Designing a minibinder against a Capnocytophaga DUF1573 protein

The target is a DUF1573 domain-containing protein from Capnocytophaga. Its site spans a short helix, strands and loops, where aromatic and leucine side chains lie among charged ones.

Target sequence: MRFLLIYLSFASLFLASCRDASELYPPTSIEIMDPVRHYYPVVQGEKFEININIKNTGKHFLKITDVQTSCGCMAVDKNAIGLIRTGEIGTIRIVNDSKKNIGYVKHFIKIYGNIPDGEAEVIFDYNVVPDALYTPDYEEIYSKDNKSRETRRQKYYTDQ

Starting binder, 69 residues: NNYSEEKRKKVYRRLKELIKRLRKNGASEEIIEIFEYLLDIVEDPSNGVSDDELDEIIEIMKKAMEMLQ

Structure prediction before any mutation:
């Protein structure tokens, strides 16, 4: 009985802590456009923009509550779209920095909101070639292209 | 049509009042930004806010009022 009373008190405190913005939004559904992407190779140190287009395909406002990335090398625009009307498309903008990578890179981006399972995912890959101060090793570059051949059967993604 | 326009205007006025109350009660800037976004889409008839969207906005406002208590 003591543990039941403590449990009920804890449950009451837990309900109070659940009064943040996430309780305002009934579940809806989304479609992420191009959730698997193969970007063009970059020279190490180059930055490139990742634009994730999200359509609200459900019947309620879509609230994007958080965006998490697999690498600190990605900077998410802090003014990322937080509310998307039914049938509308919102865009999350991310800047990826290739500075600390060499060769084949695969990253993921997790998008959280009032959706089934609470999250959705974008996966992308690209190749980072050595600094322009070094003559490219054709054997190494060619070998890396061959290793990523199945991903190259898909066209390189461009923002449009 | 006249009904939809009157409902939109009523929701607009209620959103303005709610934002004032949220600011007075020290609501987080995140919550206030949500209602300012809703105010903006309701303000202009050309945004085409549907009756269903107006009903959902009303429900969101009710939940926010409960959070103020």
């Amino acid at each position: 009985m003591r543990f039941l009373l403590i449990y009920l008190s804890f449950a009451s405190l837990f309900l109070a802590s659940c009064r943040d913005a996430s309780e305002l939004y009934p579940p809806t559904s989304i479609e992420i456009m191009d959730p698997v992407r193969h970007y063009y190779p970059v020279v190490q140190g180059e930055k490139f923009e990742i634009n994730i287009n999200i359509k609200n395909t459900g019947k309620h406002f879509l609230k994007i509550t958080d965006v998490q990335t697999s690498c600190g090398c990605m900077a998410v625009d802090k003014n990322a779209i937080g509310l998307i009307r039914t049938g509308e498309i919102g865009t999350i903008r991310i800047v990826n920095d290739s500075k600390k990578n060499i060769g084949y890179v695969k990253h993921f981006i997790k998008i959280y909101g009032n959706i089934p399972d609470g999250e959705a995912e974008v996966i992308f890959d690209y190749n980072v070639v050595p600094d322009a101060l070094y003559t490219p090793d054709y054997e190494e570059i060619y070998s890396k292209d061959n290793k990523s051949r199945e991903t190259r059967r898909q066209k390189y993604y461009t923002d449009q | 049509n006249n009904y939809s326009e009157e409902k939109r205007k009523k929701v607009y006025r209620r959103l303005k009042e709610l934002i004032k109350r949220l600011r007075k009660n020290g609501a987080s800037e995140e919550i206030i930004e949500i209602f300012e976004y809703l105010l903006d889409i309701v303000e202009d008839p050309s945004n085409g806010v549907s009756d269903d969207e107006l009903d959902e906005i009303i429900e969101i406002m009710k939940k926010a009022m409960e959070m103020l208590q």

All structures and binding outcomes here are computed predictions, and none comes from an experiment.

At the start, the binder's second helix sets Ile34, Tyr37, Leu38 and Ile41 along target Tyr25, Leu83, Phe61 and Arg85. The following loop hydrogen-bonds to that arginine through its backbone, and the third helix runs from target Arg85 and Phe61 toward Leu24. Each step makes one or two swaps in the template, meaning the best design so far.

Step 1. Any predicted binding penalty from swapping Tyr37 to Val and Ile60 to Glu?

Result: Yes, a large one. Binder Tyr37, in the second helix, rests on target Leu83, and Ile60, in the third, on target Tyr25. The variant cannot be placed reliably on the target. Shrinking one nonpolar contact or putting a charge into the other could be responsible.

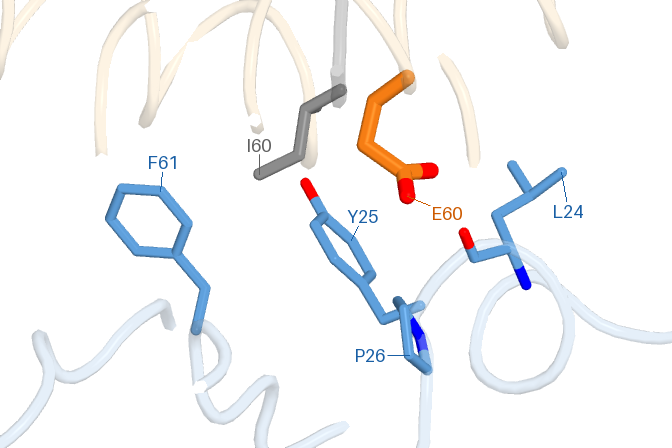
Ile60 to Glu near target Leu24, Tyr25 and Phe61, with the old side chain gray, the new one orange and target residues blue. These views use one predicted model apiece and draw its polar contacts as dashes; the description keeps to bonds found in a majority of the models.

Step 2. Does Ile41 to Leu sacrifice predicted binding strength?

Result: No, predicted strength improves, and Leu41 enters the template. Both isomers lie against target Phe61 and Arg85. Elsewhere, binder Ile34 now reaches target Lys63, and Tyr37 hydrogen-bonds to the backbone of target Leu83. Leucine's different branching may let the second helix settle more snugly.

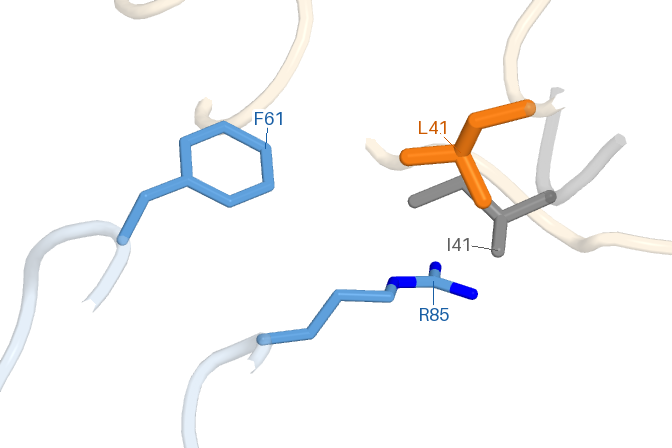
Ile41 to Leu beside target Phe61 and Arg85.

Step 3. With Glu53 to Ser and Ala64 to Tyr, would you expect a stronger or weaker binder?

Result: Much weaker, by prediction. In the third helix, Glu53 leans on target Phe61 and forms a salt bridge with target Arg85, while Ala64 only grazes target Leu24. No dependable binding arrangement remains. Losing the charge pair is a plausible cause, though tyrosine's bulk could contribute.

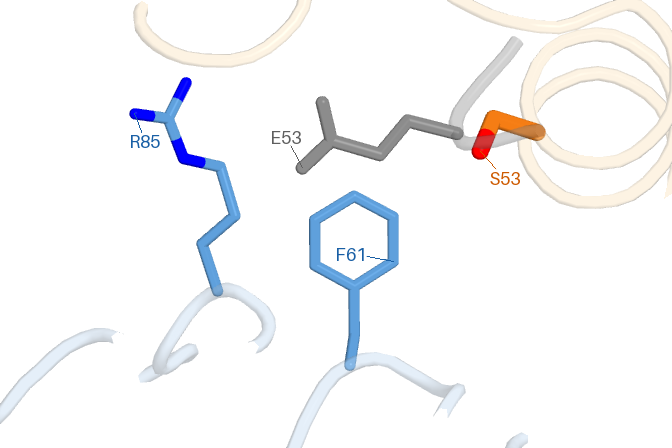
Glu53 to Ser beside target Phe61 and Arg85.

Step 4. Would the Leu41 to Phe variant be a stronger or weaker candidate for binding the target?

Result: Weaker, the prediction suggests. The ring still meets target Phe61 and Arg85, but binder Ile34 loses target Lys63 and Leu38 loses target Phe61. The larger side chain may shift the rest of its helix.

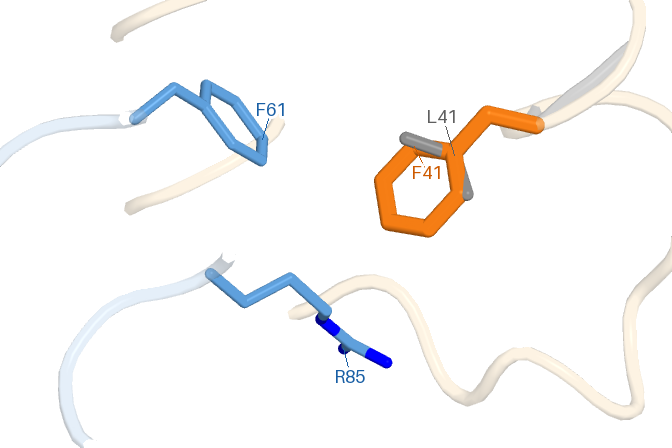
Leu41 to Phe by target Phe61 and Arg85, with the old binder overlaid on the new pose.

Step 5. Any predicted binding penalty from Ile34 to Val with Leu41 to Ile?

Result: Yes, a penalty. Ile34 sits against target Tyr25 and Lys63, whereas the shorter valine just brushes Ala21 and Tyr25. Position 41 keeps its partners, but binder Tyr37 loses its hydrogen bond to target Leu83, and Met67 leaves target Leu24. Because Ile41 undoes an earlier gain, valine's share is uncertain.

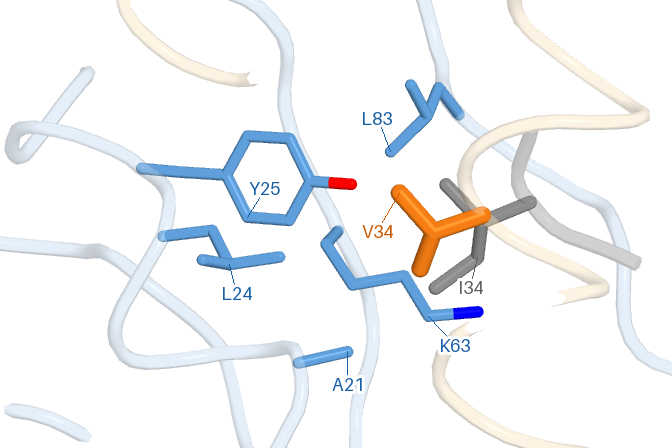
Ile34 to Val among target Ala21, Tyr25, Lys63 and Leu83.

Step 6. Do Glu56 to Arg and binder Lys63 to Ser sacrifice modelled binding strength?

Result: Yes, a great deal of it. In the third helix, Glu56 lies against target His60 and Phe61 and hydrogen-bonds to the latter's backbone, while binder Lys63 covers target Leu24. The variant finds no convincing placement. Either the charge reversal or the shortened side chain might explain this.

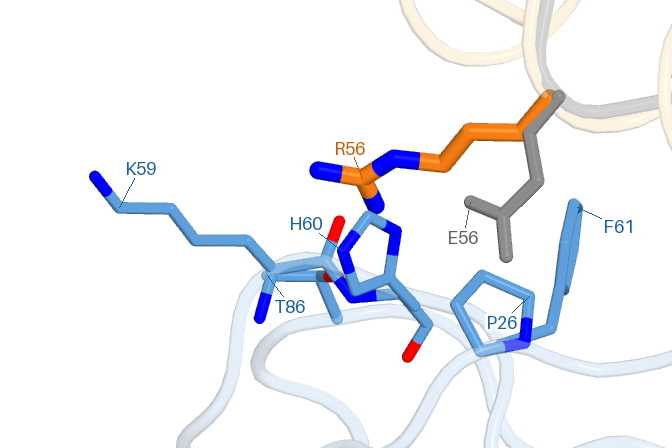
Glu56 to Arg near target Lys59, His60 and Phe61, with the variant overlaid on the template's pose.

Step 7. If Glu30 to Arg and Ile57 to Val were made, would you predict a stronger or weaker binder?

Result: Weaker, as modelled. Glu30, in the second helix, skims target Ala21 and Lys63, while arginine holds no lasting contact, perhaps repelled by that lysine. In the third helix, Val57 still meets target Phe61 but offers less nonpolar surface. Binder Ile34 also loses target Lys63. Either swap could matter.

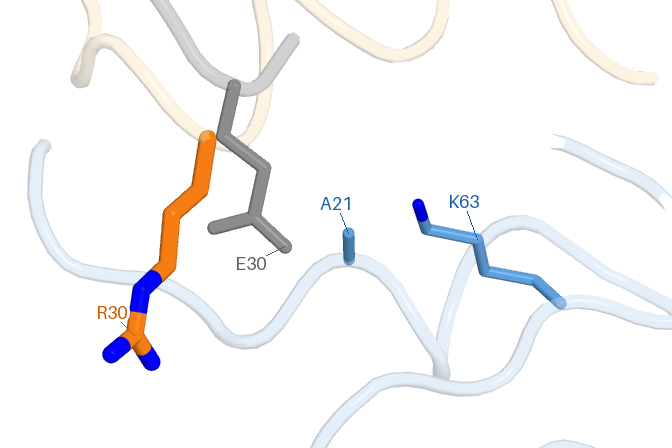
Glu30 to Arg near target Ala21 and Lys63.

Step 8. Would Glu56 to Arg alone give a stronger or weaker candidate?

Result: Far weaker, the prediction suggests. This swap is enough to leave the binder without a reliable placement. Arginine cannot accept a backbone hydrogen bond from target Phe61 as glutamate can, and its positive charge probably sits poorly near target Lys59.

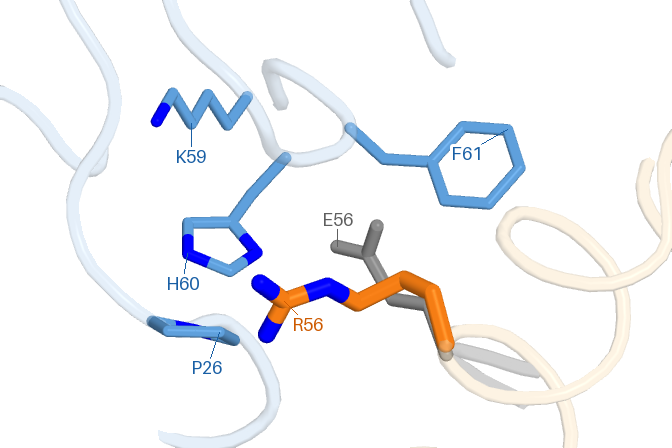
Glu56 to Arg near target Pro26, Lys59, His60 and Phe61, with the variant overlaid on the template's pose.

Step 9. Any computed binding penalty from Glu53 to Ala?

Result: Yes, a severe one. Alanine has neither the charge to pair with target Arg85 nor glutamate's length to lay along Phe61, and no trustworthy complex emerges. This suggests that losing Glu53 could by itself account for step 3.

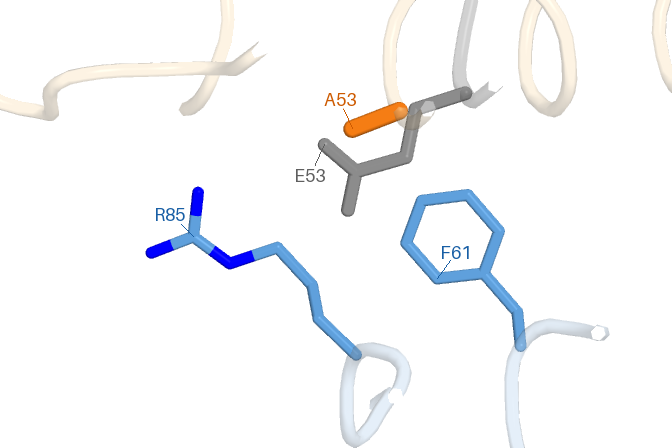
Glu53 to Ala beside target Phe61 and Arg85.

Step 10. Does Phe35 to Met sacrifice predicted binding strength?

Result: No, predicted strength is roughly preserved, and the template keeps Phe35. Either side chain only grazes target Leu24 from the second helix, so this position seems to contribute little directly.

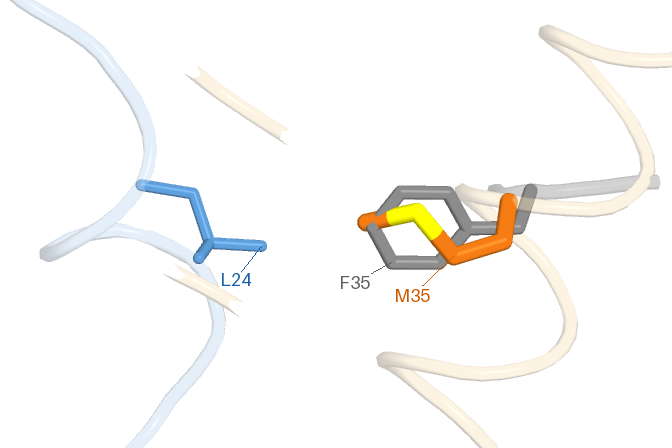
Phe35 to Met near target Leu24.

Step 11. With Glu30 to Asp and Leu38 to Glu, would you expect a stronger or weaker binder?

Result: Neither; the prediction is comparable, and the template stays. Asp30 gives up faint contacts with target Ala21 and Lys63. Position 38 trades packing against target Phe61 and Leu83 for a hydrogen bond to Tyr25, and binder Lys63 gains one to the backbone of target Leu24. The polar gains may offset the lost packing.

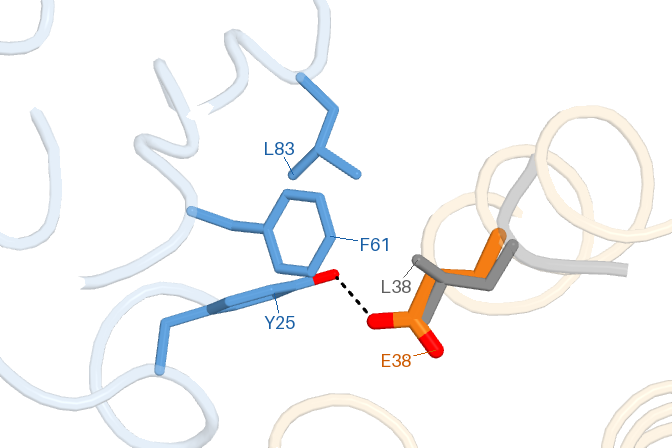
Leu38 to Glu among target Tyr25, Phe61 and Leu83.

Step 12. Would swapping binder Lys63 to His give a stronger or weaker candidate?

Result: Weaker, it seems from the prediction. Lysine lies along target Leu24, while histidine scarcely reaches Glu23 and Leu24. Lysine's long carbon chain probably supplies a nonpolar contact that the shorter, stiffer ring cannot match.

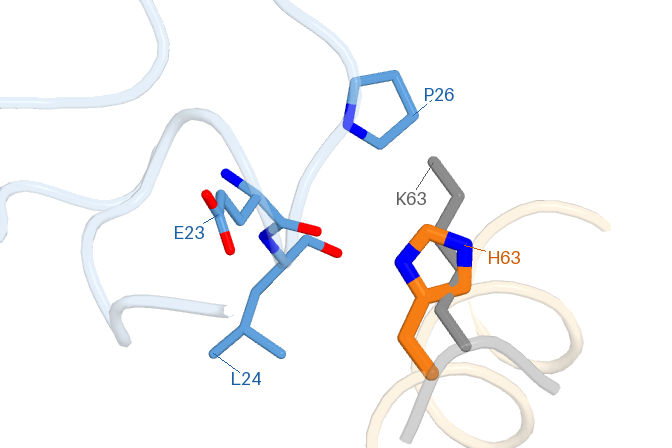
Binder Lys63 to His near target Glu23, Leu24 and Pro26.

Step 13. Any predicted binding penalty from Ile34 to Ala with Glu53 to Arg?

Result: Yes, a heavy one, and the binder's position becomes uncertain. Alanine removes most of the side chain that meets target Tyr25 and Lys63, and Arg53 replaces the partner of target Arg85 with a like charge. Earlier steps make position 53 the likelier cause, without clearing Ala34.

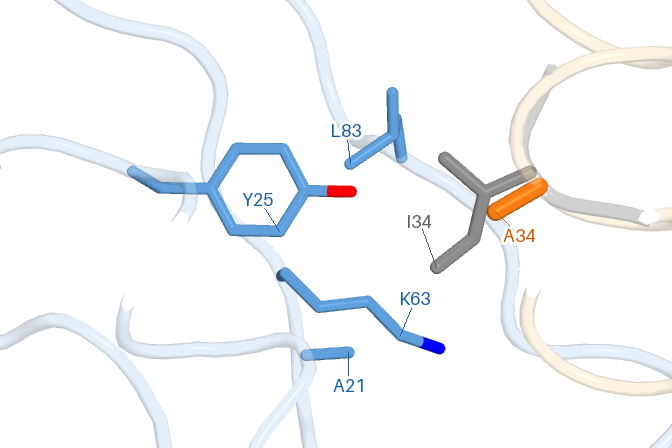
Ile34 to Ala near target Tyr25, Lys63 and Leu83, with the variant overlaid on the template's pose.

Step 14. Do Ile34 to Asp and Ile60 to Phe sacrifice modelled binding strength?

Result: No, modelled strength improves, and both join the template. Where Ile34 simply touches target Tyr25 and Lys63, aspartate hydrogen-bonds to the tyrosine, forms a salt bridge with the lysine and also meets Leu83. Phe60 extends a contact with target Tyr25 to include Leu24 and Phe61. Binder Glu30 also pairs with target Lys63, though Met67 leaves target Leu24. Matched charges and broader aromatic packing may both help, but their shares cannot be separated.

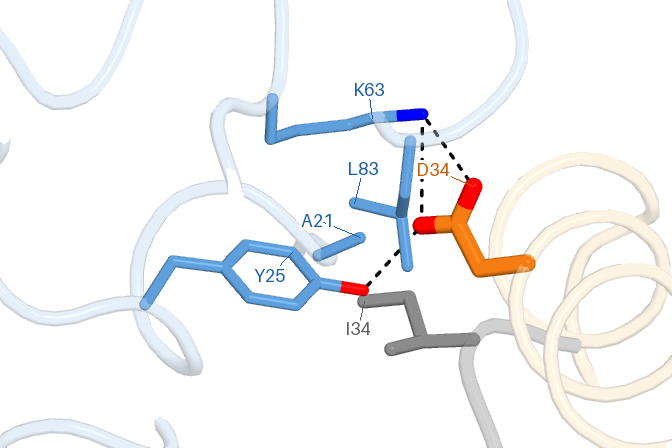
Ile34 to Asp among target Ala21, Tyr25, Lys63 and Leu83.

Step 15. If Asn1 to Ser and Glu30 to Met were made, would you predict a stronger or weaker binder?

Result: Stronger, as modelled, and the template takes both. Position 1, at the chain's tip, has no stable target contact either way. Met30 stays against target Lys63 but forfeits glutamate's salt bridge. The contacts do not explain the gain.

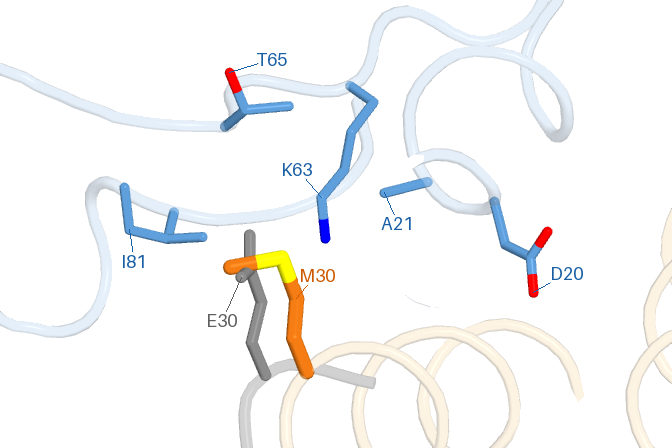
Glu30 to Met near target Ala21, Lys63, Thr65 and Ile81.

Step 16. Would a variant with Phe60 to Ile and Ala64 to Leu be a stronger or weaker candidate?

Result: Far weaker, the prediction suggests, with no settled placement. The ring spanning target Leu24, Tyr25 and Phe61 is gone, and leucine adds bulk where Ala64 just brushes target Leu24. Earlier templates dock with Ile60, so crowding at 64 may contribute.

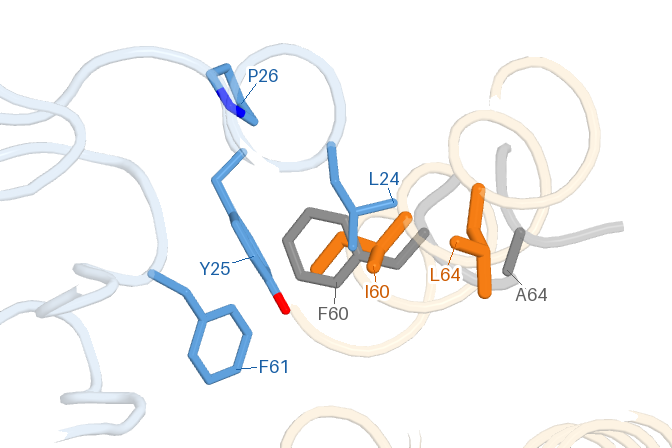
Phe60 to Ile and Ala64 to Leu near target Leu24, Tyr25 and Phe61, with the variant overlaid on the template's pose.

Step 17. Any computed binding penalty from Glu53 to Asp?

Result: Yes, a large one. Aspartate retains both the packing against target Phe61 and the salt bridge with Arg85, so the contacts leave this unexplained. Being one carbon shorter, it may reach them with poorer geometry.

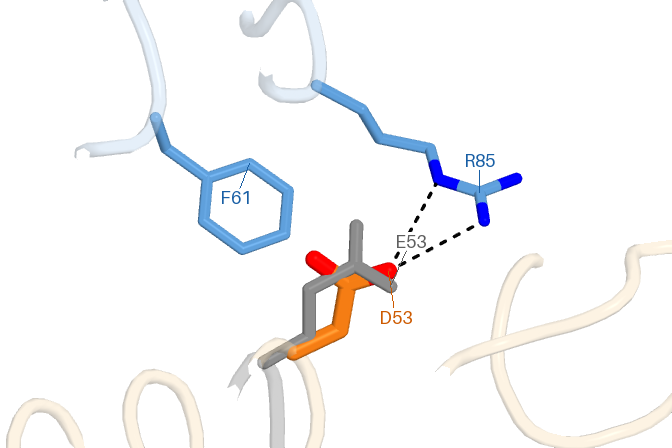
Glu53 to Asp beside target Phe61 and Arg85.

Step 18. Do Asp34 to Leu and Leu38 to Trp sacrifice predicted binding strength?

Result: Yes, predicted strength falls sharply. Leu34 touches target Tyr25 and Leu83 but lacks aspartate's hydrogen bond and salt bridge. Trp38 keeps target Phe61 and Leu83 as partners. Binder Met30 loses target Lys63, Phe60 loses target Phe61, and Glu56 loses a hydrogen bond to target His60. Missing polar pairs, a wedging tryptophan or both could be at work.

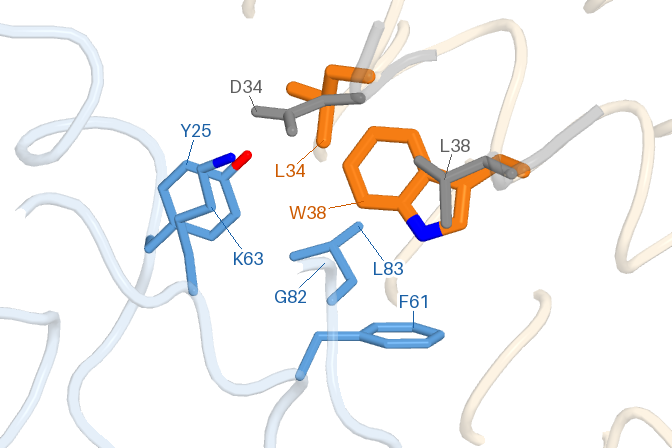
Asp34 to Leu and Leu38 to Trp among target Tyr25, Phe61, Lys63 and Leu83.

Step 19. With Leu41 to Tyr and Ala64 to Tyr, would you expect a stronger or weaker binder?

Result: Much weaker, by prediction. Tyr41 keeps target Phe61 and Arg85 and adds a hydrogen bond to the arginine, while Tyr64 makes fuller contact with target Leu24. However, binder Asp34 loses target Leu83, and Glu56 its hydrogen bond to target His60. As in step 4, added bulk may disturb the fit elsewhere.

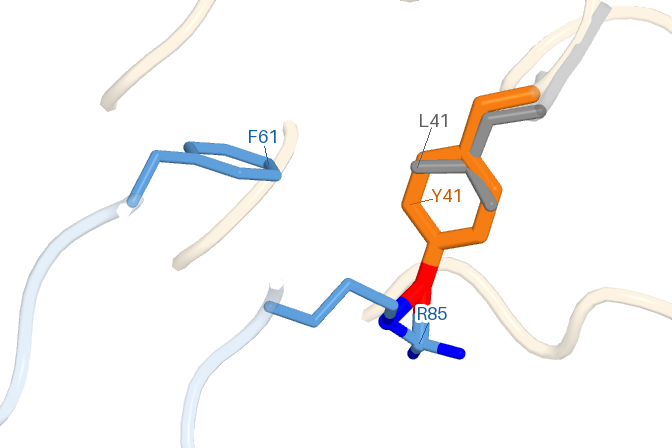
Leu41 to Tyr beside target Phe61 and Arg85.

The best design is the template from step 15, predicted to bind far better than the start. It carries Asn1 to Ser, Glu30 to Met, Ile34 to Asp, Ile41 to Leu and Ile60 to Phe.

Final sequence: SNYSEEKRKKVYRRLKELIKRLRKNGASEMIIEDFEYLLDLVEDPSNGVSDDELDEIIEFMKKAMEMLQ

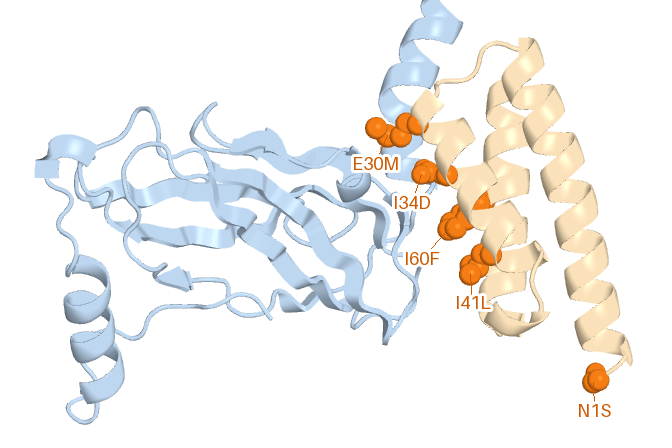
The final complex, with the target pale blue, the binder pale orange and side chains that differ from the start as orange spheres.

The predictions favor a binder that surrounds target Phe61 with nonpolar side chains, Leu38, Leu41, Ile57 and Phe60, and anchors two glutamates nearby. Glu53 pairs with target Arg85, where even aspartate falls far short, and Glu56 hydrogen-bonds to target His60 and the Phe61 backbone. They also favor Asp34 facing target Tyr25 and Lys63, a gain seen together with Phe60, and the binder's long Lys63 against target Leu24. Met30 is favored in combination with Ser1, for unclear reasons.

The predictions argue against replacing Glu53, putting arginine at 56 or placing an aromatic ring at 41. Larger residues at 64 fare poorly, though always alongside another swap. There is more freedom at 35, which accepts methionine, and at 38, where glutamate is tolerated together with Asp30.